# A nanobody against a Rhizobium siderophore reductase

How do you grip a surface where greasy leucines, an exposed strand backbone and polar helix side chains sit side by side? Covering carbon pays, but burying a polar group without a partner costs. That is the problem posed by this site on the NADPH-dependent ferric siderophore reductase from Rhizobium. Every structure and binding outcome here comes from computer prediction, not measurement.

The target: MVATDFDWYLLVGDETALAAIGRRLEELPASAHALVVAEVAGPEEEQALESKARLTTLWLHRSAAPAGTTDQLDQALRGLTLPVGDGYVWIACETLIAKRLRAIMVDERQHPKAWIIAAAGYWKRGQADFHETHGD

Our starting nanobody: QVQLVESGGGLVRTGGSLRLSCAASGSNSSMLLSKWYRQAPGLQREWIATIFVGGSPHYASSVEGRFTGSRENEETVYLYLNNLEPEDTAVYYCEVFLKKSLSYYWGQGTQVTVSS

This is the structural model for those sequences.
Amino acid sequence: MVATDFDWYLLVGDETALAAIGRRLEELPASAHALVVAEVAGPEEEQALESKARLTTLWLHRSAAPAGTTDQLDQALRGLTLPVGDGYVWIACETLIAKRLRAIMVDERQHPKAWIIAAAGYWKRGQADFHETHGD
Amino acid sequence: QVQLVESGGGLVRTGGSLRLSCAASGSNSSMLLSKWYRQAPGLQREWIATIFVGGSPHYASSVEGRFTGSRENEETVYLYLNNLEPEDTAVYYCEVFLKKSLSYYWGQGTQVTVSS
């Protein structure tokens, strides 16, 4: 479920988040401006996204670099001109990346914390054996 | 309106170098980033580099170490092609994403031909 009372929405993630991003886009009102910033391996991994809202999509490519090892999402969030009005930010990445991107929005862009959600993505523990390939 | 011009292609011998440029002009033409692609005859278009204004470039593995991107200002980027091989022969394209209008623009392409 996505909040629907904002002027703009920024949805950020990698290919693991595209289905969730797509579902959120379907719920947005026509009056909104939706910005998607997505990092995928290459152009062949891009998906058609649709929304009633005005939709802007920025695709980023990492080629053979593993997901979560680039700073491309960081650079995009630092450089984008955010639309006027109240905005909601949804970040769906690996946990450490999501924390980093949230900090950019809060500390560098001065976006209200209450209007940022960092949904935990898949992650890998750096200690103790991890028995599953997905988060819980 | 924004116009995007690529230049710098040409004929070069194996081992040679070229500098491609991609320049945007018009109102609100400041780039967030540019992406470079190439397309050889009979093949699919291949992404080769992304150059952020204010950050480190990112390269496809096929060109890393030989190609280097740089930004000269917010409207102009370069792609330096070094140690060229005949397999690098292609039309090279620049696609830019403008940071204020949040729009993509493609260049017309510039031919690079590498002879033996």

Numbering runs sequentially along each chain. Each mutant is built from, and compared with, the best design so far, which we call the reference. Swaps are always in the binder.

## CDR1 and CDR2, facing strand and helix

We begin with L33I and G55S, and the predicted interaction is badly undermined. In the reference, binder L33 rests against target L58, while G55 grazes target Q75. The mutant yields no trustworthy placement, so we cannot assign blame.

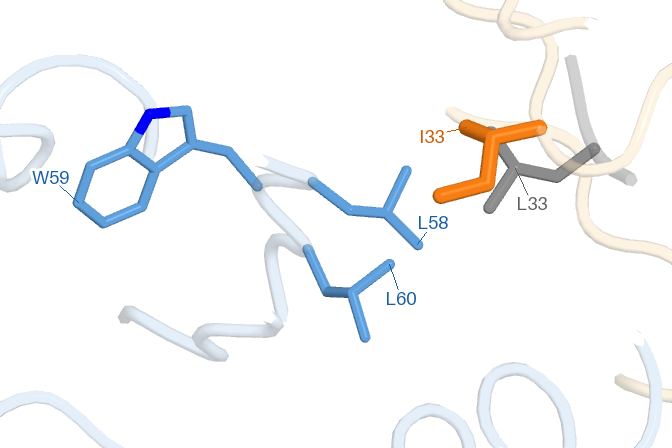
L33I near target L58, W59 and L60, with the old side chain gray, the new one orange and target residues blue. In every panel, a dashed line is a polar contact in that particular model; some don't hold up in repeat predictions, and the text doesn't count them.

So here's the deal with L32F: it is predicted to bind better, and becomes the reference. Leucine covers target G79 and L80; phenylalanine also reaches L58 and A76. The ring plausibly fills more of the hydrophobic space between strand and helix.

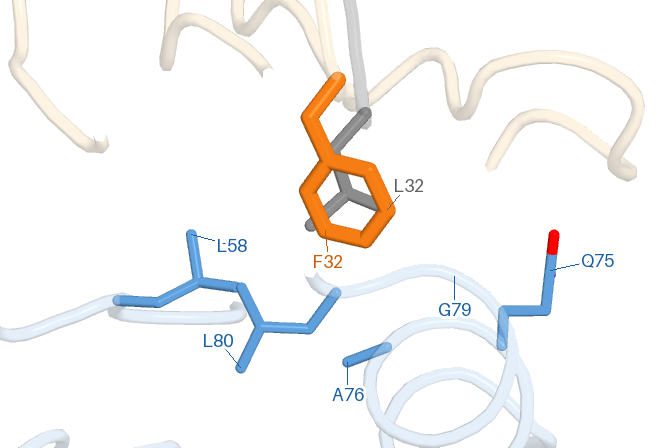
L32F beside target L58, A76, G79 and L80.

For G54S with H58Y, the model reports improved binding, and we keep both. Binder position 54 makes no lasting contact either way. Tyrosine stays against target Q72 but lacks the histidine's hydrogen bond to D71, so these contacts don't explain the gain.

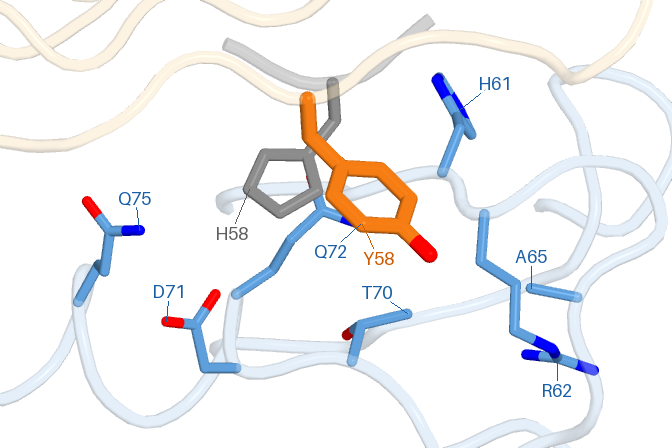
H58Y near target D71, Q72 and Q75.

With F32M, F52D, S56A and L102I, the binder is expected to hold far less tightly. Methionine keeps the ring's partners, but aspartate loses target Q75 and A76, and alanine drops a backbone hydrogen bond to Q75. Isoleucine meets target L35 and P83. The pose shifts, and binder K35 loses its bond to target W59. Putting charge in place of a contacting ring is one suspect.

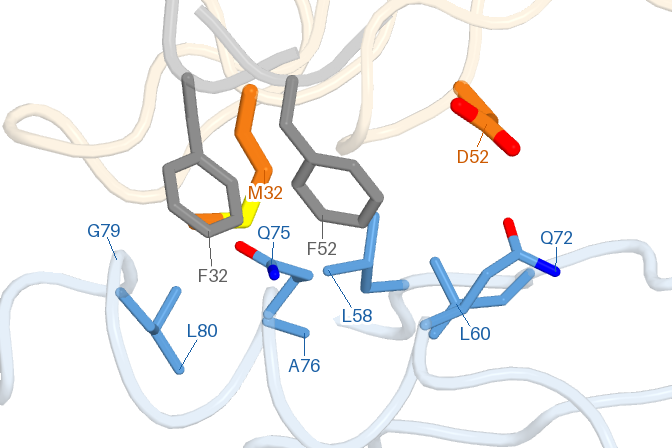
F32M and F52D with target L58, Q72, Q75, A76 and L80.

Now L33I alone: predicted binding goes down. Both isomers touch target L58, so the contacts offer little explanation. Isoleucine branches closer to the backbone and may fit less comfortably.

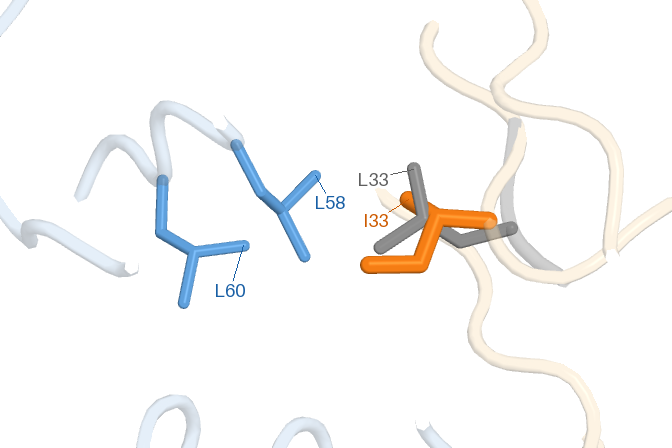
L33I beside target L58 and L60.

## CDR3 and the patch around target L80

The predicted effect of S101M with L102S is detrimental. Binder S101 only brushes target R54, whereas methionine reaches L35, T56 and L80. Serine at 102, however, gives up the leucine's light touch on that same patch. Moving the hydrophobic side chain along the loop apparently doesn't pay.

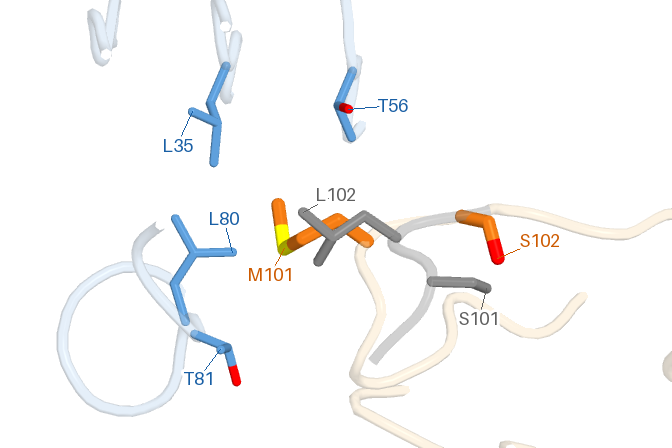
S101M and L102S near target L35, T56, L80 and T81, with the old binder overlaid on the new pose.

With S56A, K99Q, L102H and Y104Q, the modelled interaction is reinforced, and all four go forward. Glutamine 99 keeps the backbone bond to target T81 and adds hydrogen bonds to T81 and the G79 backbone. Histidine settles against target L35, T56 and L80 and bonds to the T81 backbone. Glutamine 104 trades the tyrosine's hold on target L58 and W59 for a bond to the T57 backbone, while A56 leans on Q75 instead of bonding. Satisfying backbone groups probably helps, though no swap earns individual credit.

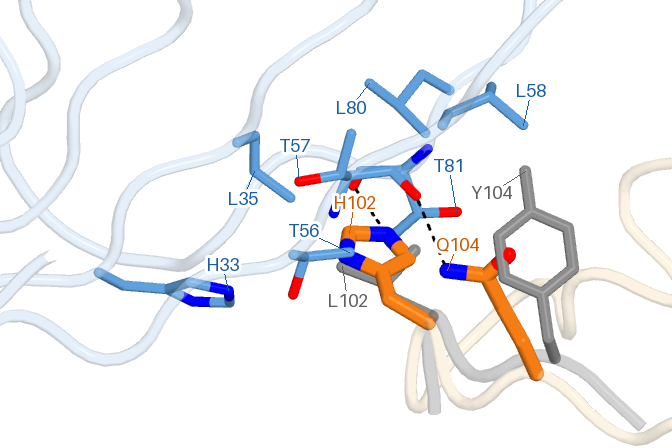
L102H and Y104Q with target L35, T56, T57, L80 and T81.

Here's the story for L33K with H102P: far worse predicted binding, with no dependable pose. Lysine would bring charge to target L58, where leucine sits. Proline cannot donate a hydrogen bond and constrains the loop. Either could be responsible.

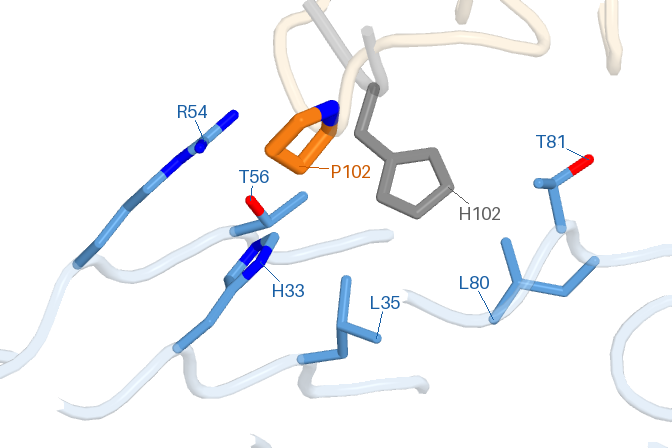
H102P near target L35, T56, L80 and T81, with the mutant overlaid on the earlier pose.

## The binder's aromatic positions

Model output for F32Y, S54T, Y58L and H102Y: severely impaired binding. Tyrosine 32 adds a bond to the target A76 backbone, and tyrosine 102 spreads toward H33 and P83 while leaving L80. Threonine loses the serine's bond to target Q75, and leucine loses the bond to D71 that Y58 makes in this reference. Losses along the helix may outweigh the additions.

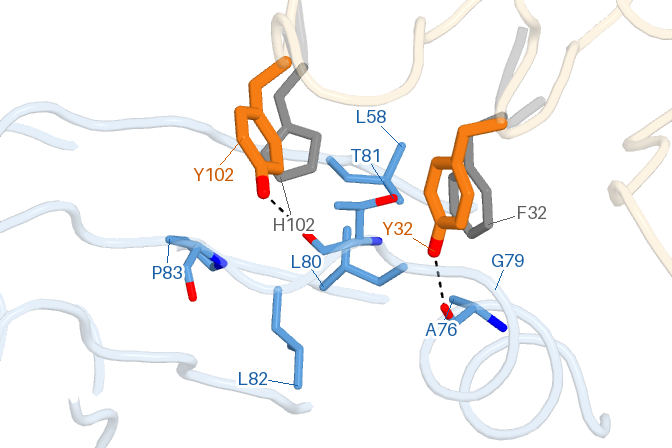
H102Y and F32Y near target A76, L80, T81 and P83.

With F32L, the binder is predicted to hold about as before, so phenylalanine stays. Leucine again misses target L58 and A76, yet the earlier gap disappears. Perhaps the rebuilt CDR3 compensates, since binder Q99 now lies against target L80.

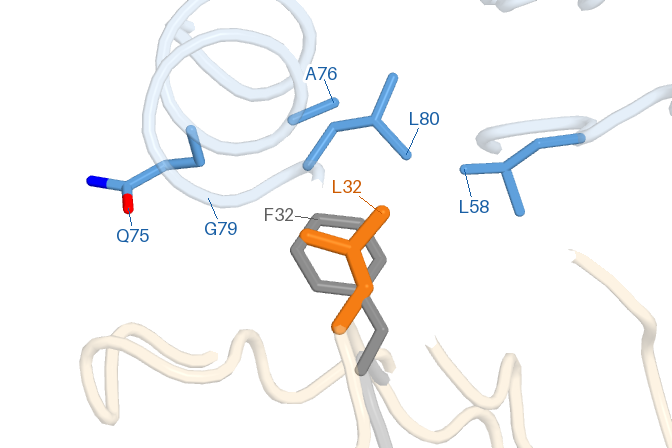
F32L beside target L58, A76, G79 and L80.

On to F32Y, F52I, S54F and Y58F: predicted binding falls steeply, and no reliable complex emerges. These swaps remove the hydroxyls that bond to target Q75 and D71, along with the ring spanning L60, Q72, Q75 and A76. An all-greasy surface may suit this partly polar helix poorly.

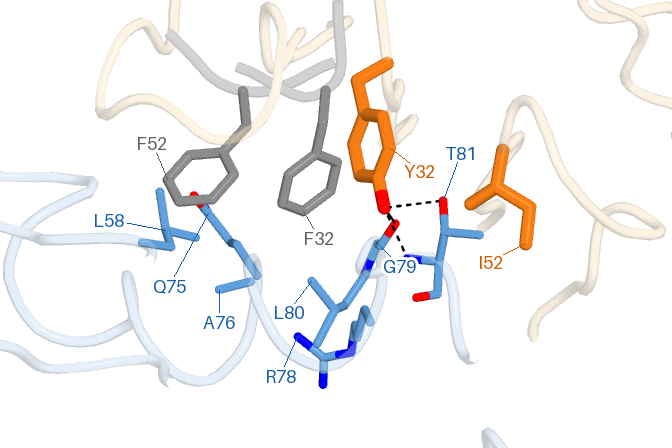
F32Y and F52I near target L58, Q75, A76 and L80.

The computed effect of F32I, Y58N, F97V and H102Q is strongly detrimental, leaving the placement uncertain. Four rings go at once, including binder F97, which covers target T56, L58 and L80. Lost coverage is a reasonable guess, but we cannot separate the swaps.

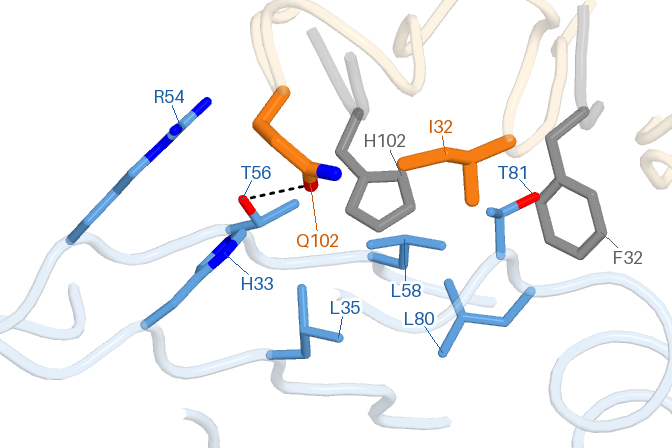
H102Q and F32I near target L35, T56, L58 and L80.

Due to L33D, T50D, Y58R and Q104E, the predicted interaction is greatly weakened, again without a credible pose. Charges replace neutral groups beside target L58, Q72, D71 and T57. Arginine might pair with D71, but stripping water from three new carboxylates could be costly.

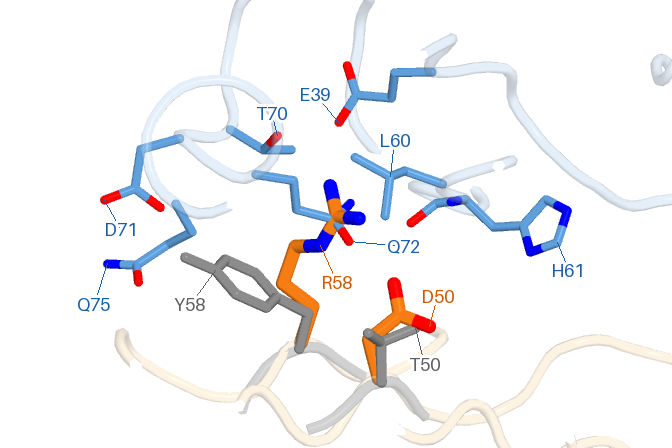
Y58R and T50D near target D71, Q72 and Q75, with the mutant overlaid on the earlier pose.

## Between the target's W59 strand and Q72 helix

What about K35R with F52L? It is predicted to bind much worse. Arginine preserves the lysine's bond to the target W59 backbone, but leucine retains only Q72, losing L60, Q75 and A76. Binder Y37 also leaves target P43 and H61. The missing ring is a likely contributor, though arginine may share the blame.

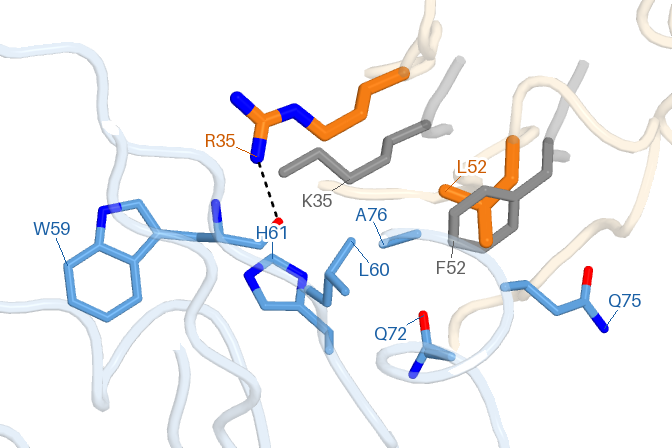
F52L and K35R with target W59, L60, Q72, Q75 and A76.

For F32W, the model reports impaired binding. Tryptophan keeps the phenylalanine's partners, reaches target V37 and bonds to the A76 backbone. Meanwhile, binder F97 loses target L80 and binder Y37 loses P43. The larger ring may gain its contacts by displacing others.

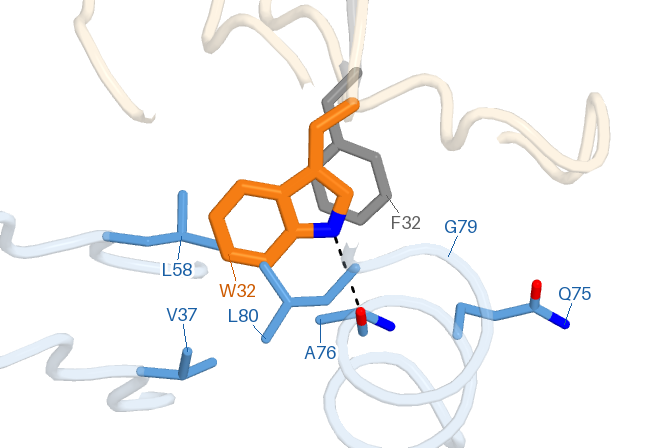
F32W among target V37, L58, A76, G79 and L80.

With K35W and F52T, the binder should, by prediction, hold far less avidly. Tryptophan still bonds to the target W59 backbone and adds L58, while threonine keeps only Q72. The pose moves, taking binder F32 off target L58. Once more, a smaller residue at 52 accompanies a large loss, though never alone.

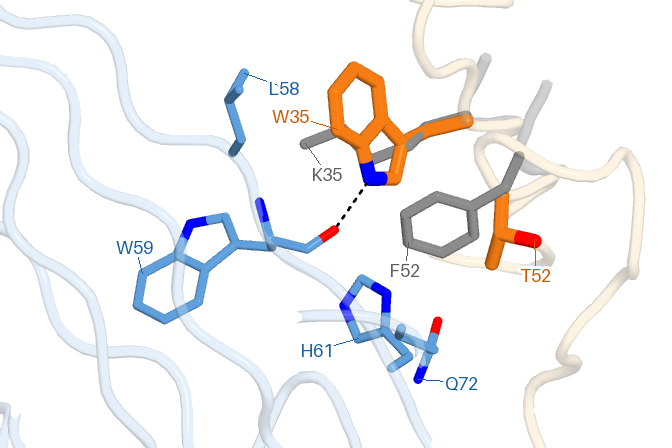
F52T and K35W near target L58, W59, H61 and Q72, with the old binder overlaid on the new pose.

A note on P57T: predicted binding stays roughly put, and we retain proline. Neither residue holds a steady contact with the target, which probably explains the tolerance.

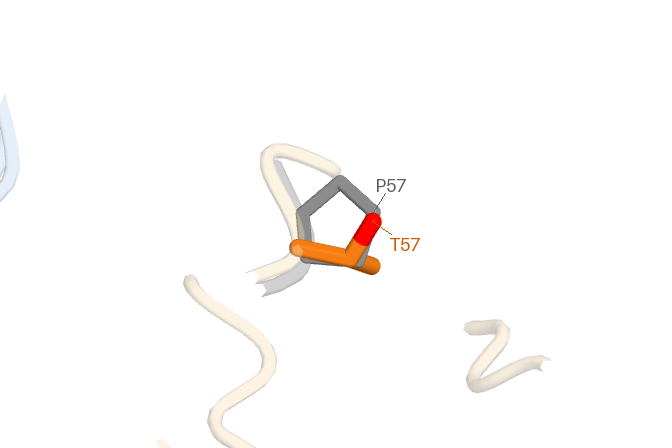
P57T, with no target residue close enough to draw.

The predicted effect of Y58D is heavily detrimental. Tyrosine bonds to target D71 and lies along Q72 and Q75. Aspartate keeps Q72 but puts a negative charge near D71, and binder S54 and A56 lose Q75. Repulsion, compounded by the lost ring, is the natural inference.

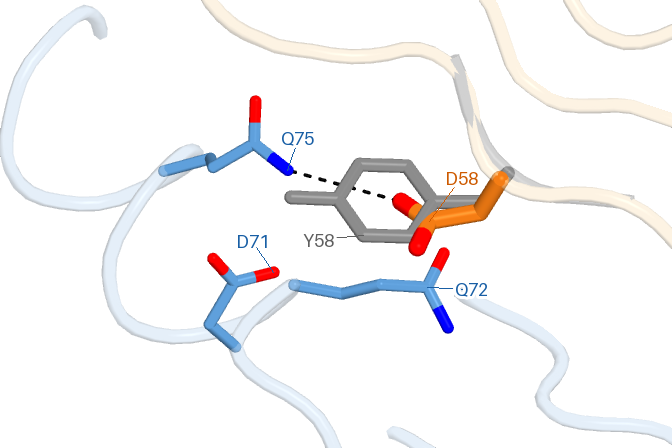
Y58D beside target D71, Q72 and Q75.

## The whole interface

The best design carries L32F, G54S, S56A, H58Y, K99Q, L102H and Y104Q. It is predicted to bind far better than the start, with a confidently modelled interface.

Its sequence: QVQLVESGGGLVRTGGSLRLSCAASGSNSSMFLSKWYRQAPGLQREWIATIFVSGAPYYASSVEGRFTGSRENEETVYLYLNNLEPEDTAVYYCEVFLQKSHSQYWGQGTQVTVSS

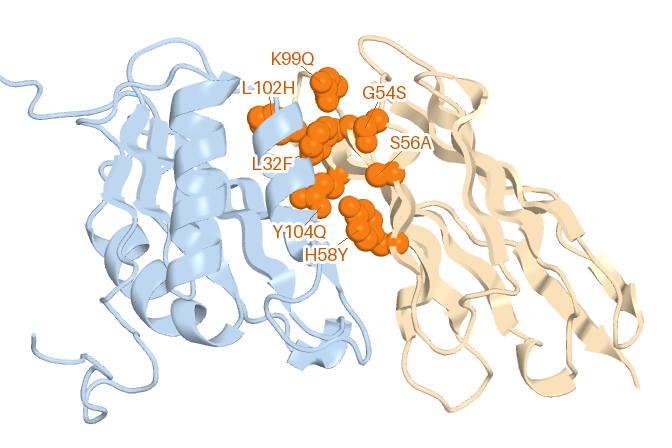
The final complex, with the target pale blue, the binder pale orange and changed side chains as orange spheres.

So what does this target want? The predictions favor hydrophobic cover over its L58 and L80, supplied by phenylalanine or leucine at binder 32, leucine at 33 and phenylalanine at 97. Along the target helix, they favor binder F52 for breadth, with S54 and Y58 bonding to Q75 and D71. Framework Y37 and W47 cover target P43 and H61.

Around that core, they favor hydrogen-bond partners for the target backbone: binder K35 for W59, Q104 for T57, and Q99 and H102 for the G79 to T81 stretch. Many of these preferences rest on grouped swaps. The single swaps argue against tryptophan at binder 32, isoleucine at 33 and, most strongly, aspartate at 58 facing target D71. More tentatively, avoid shrinking binder F52 or bringing charge onto the target's leucine patch.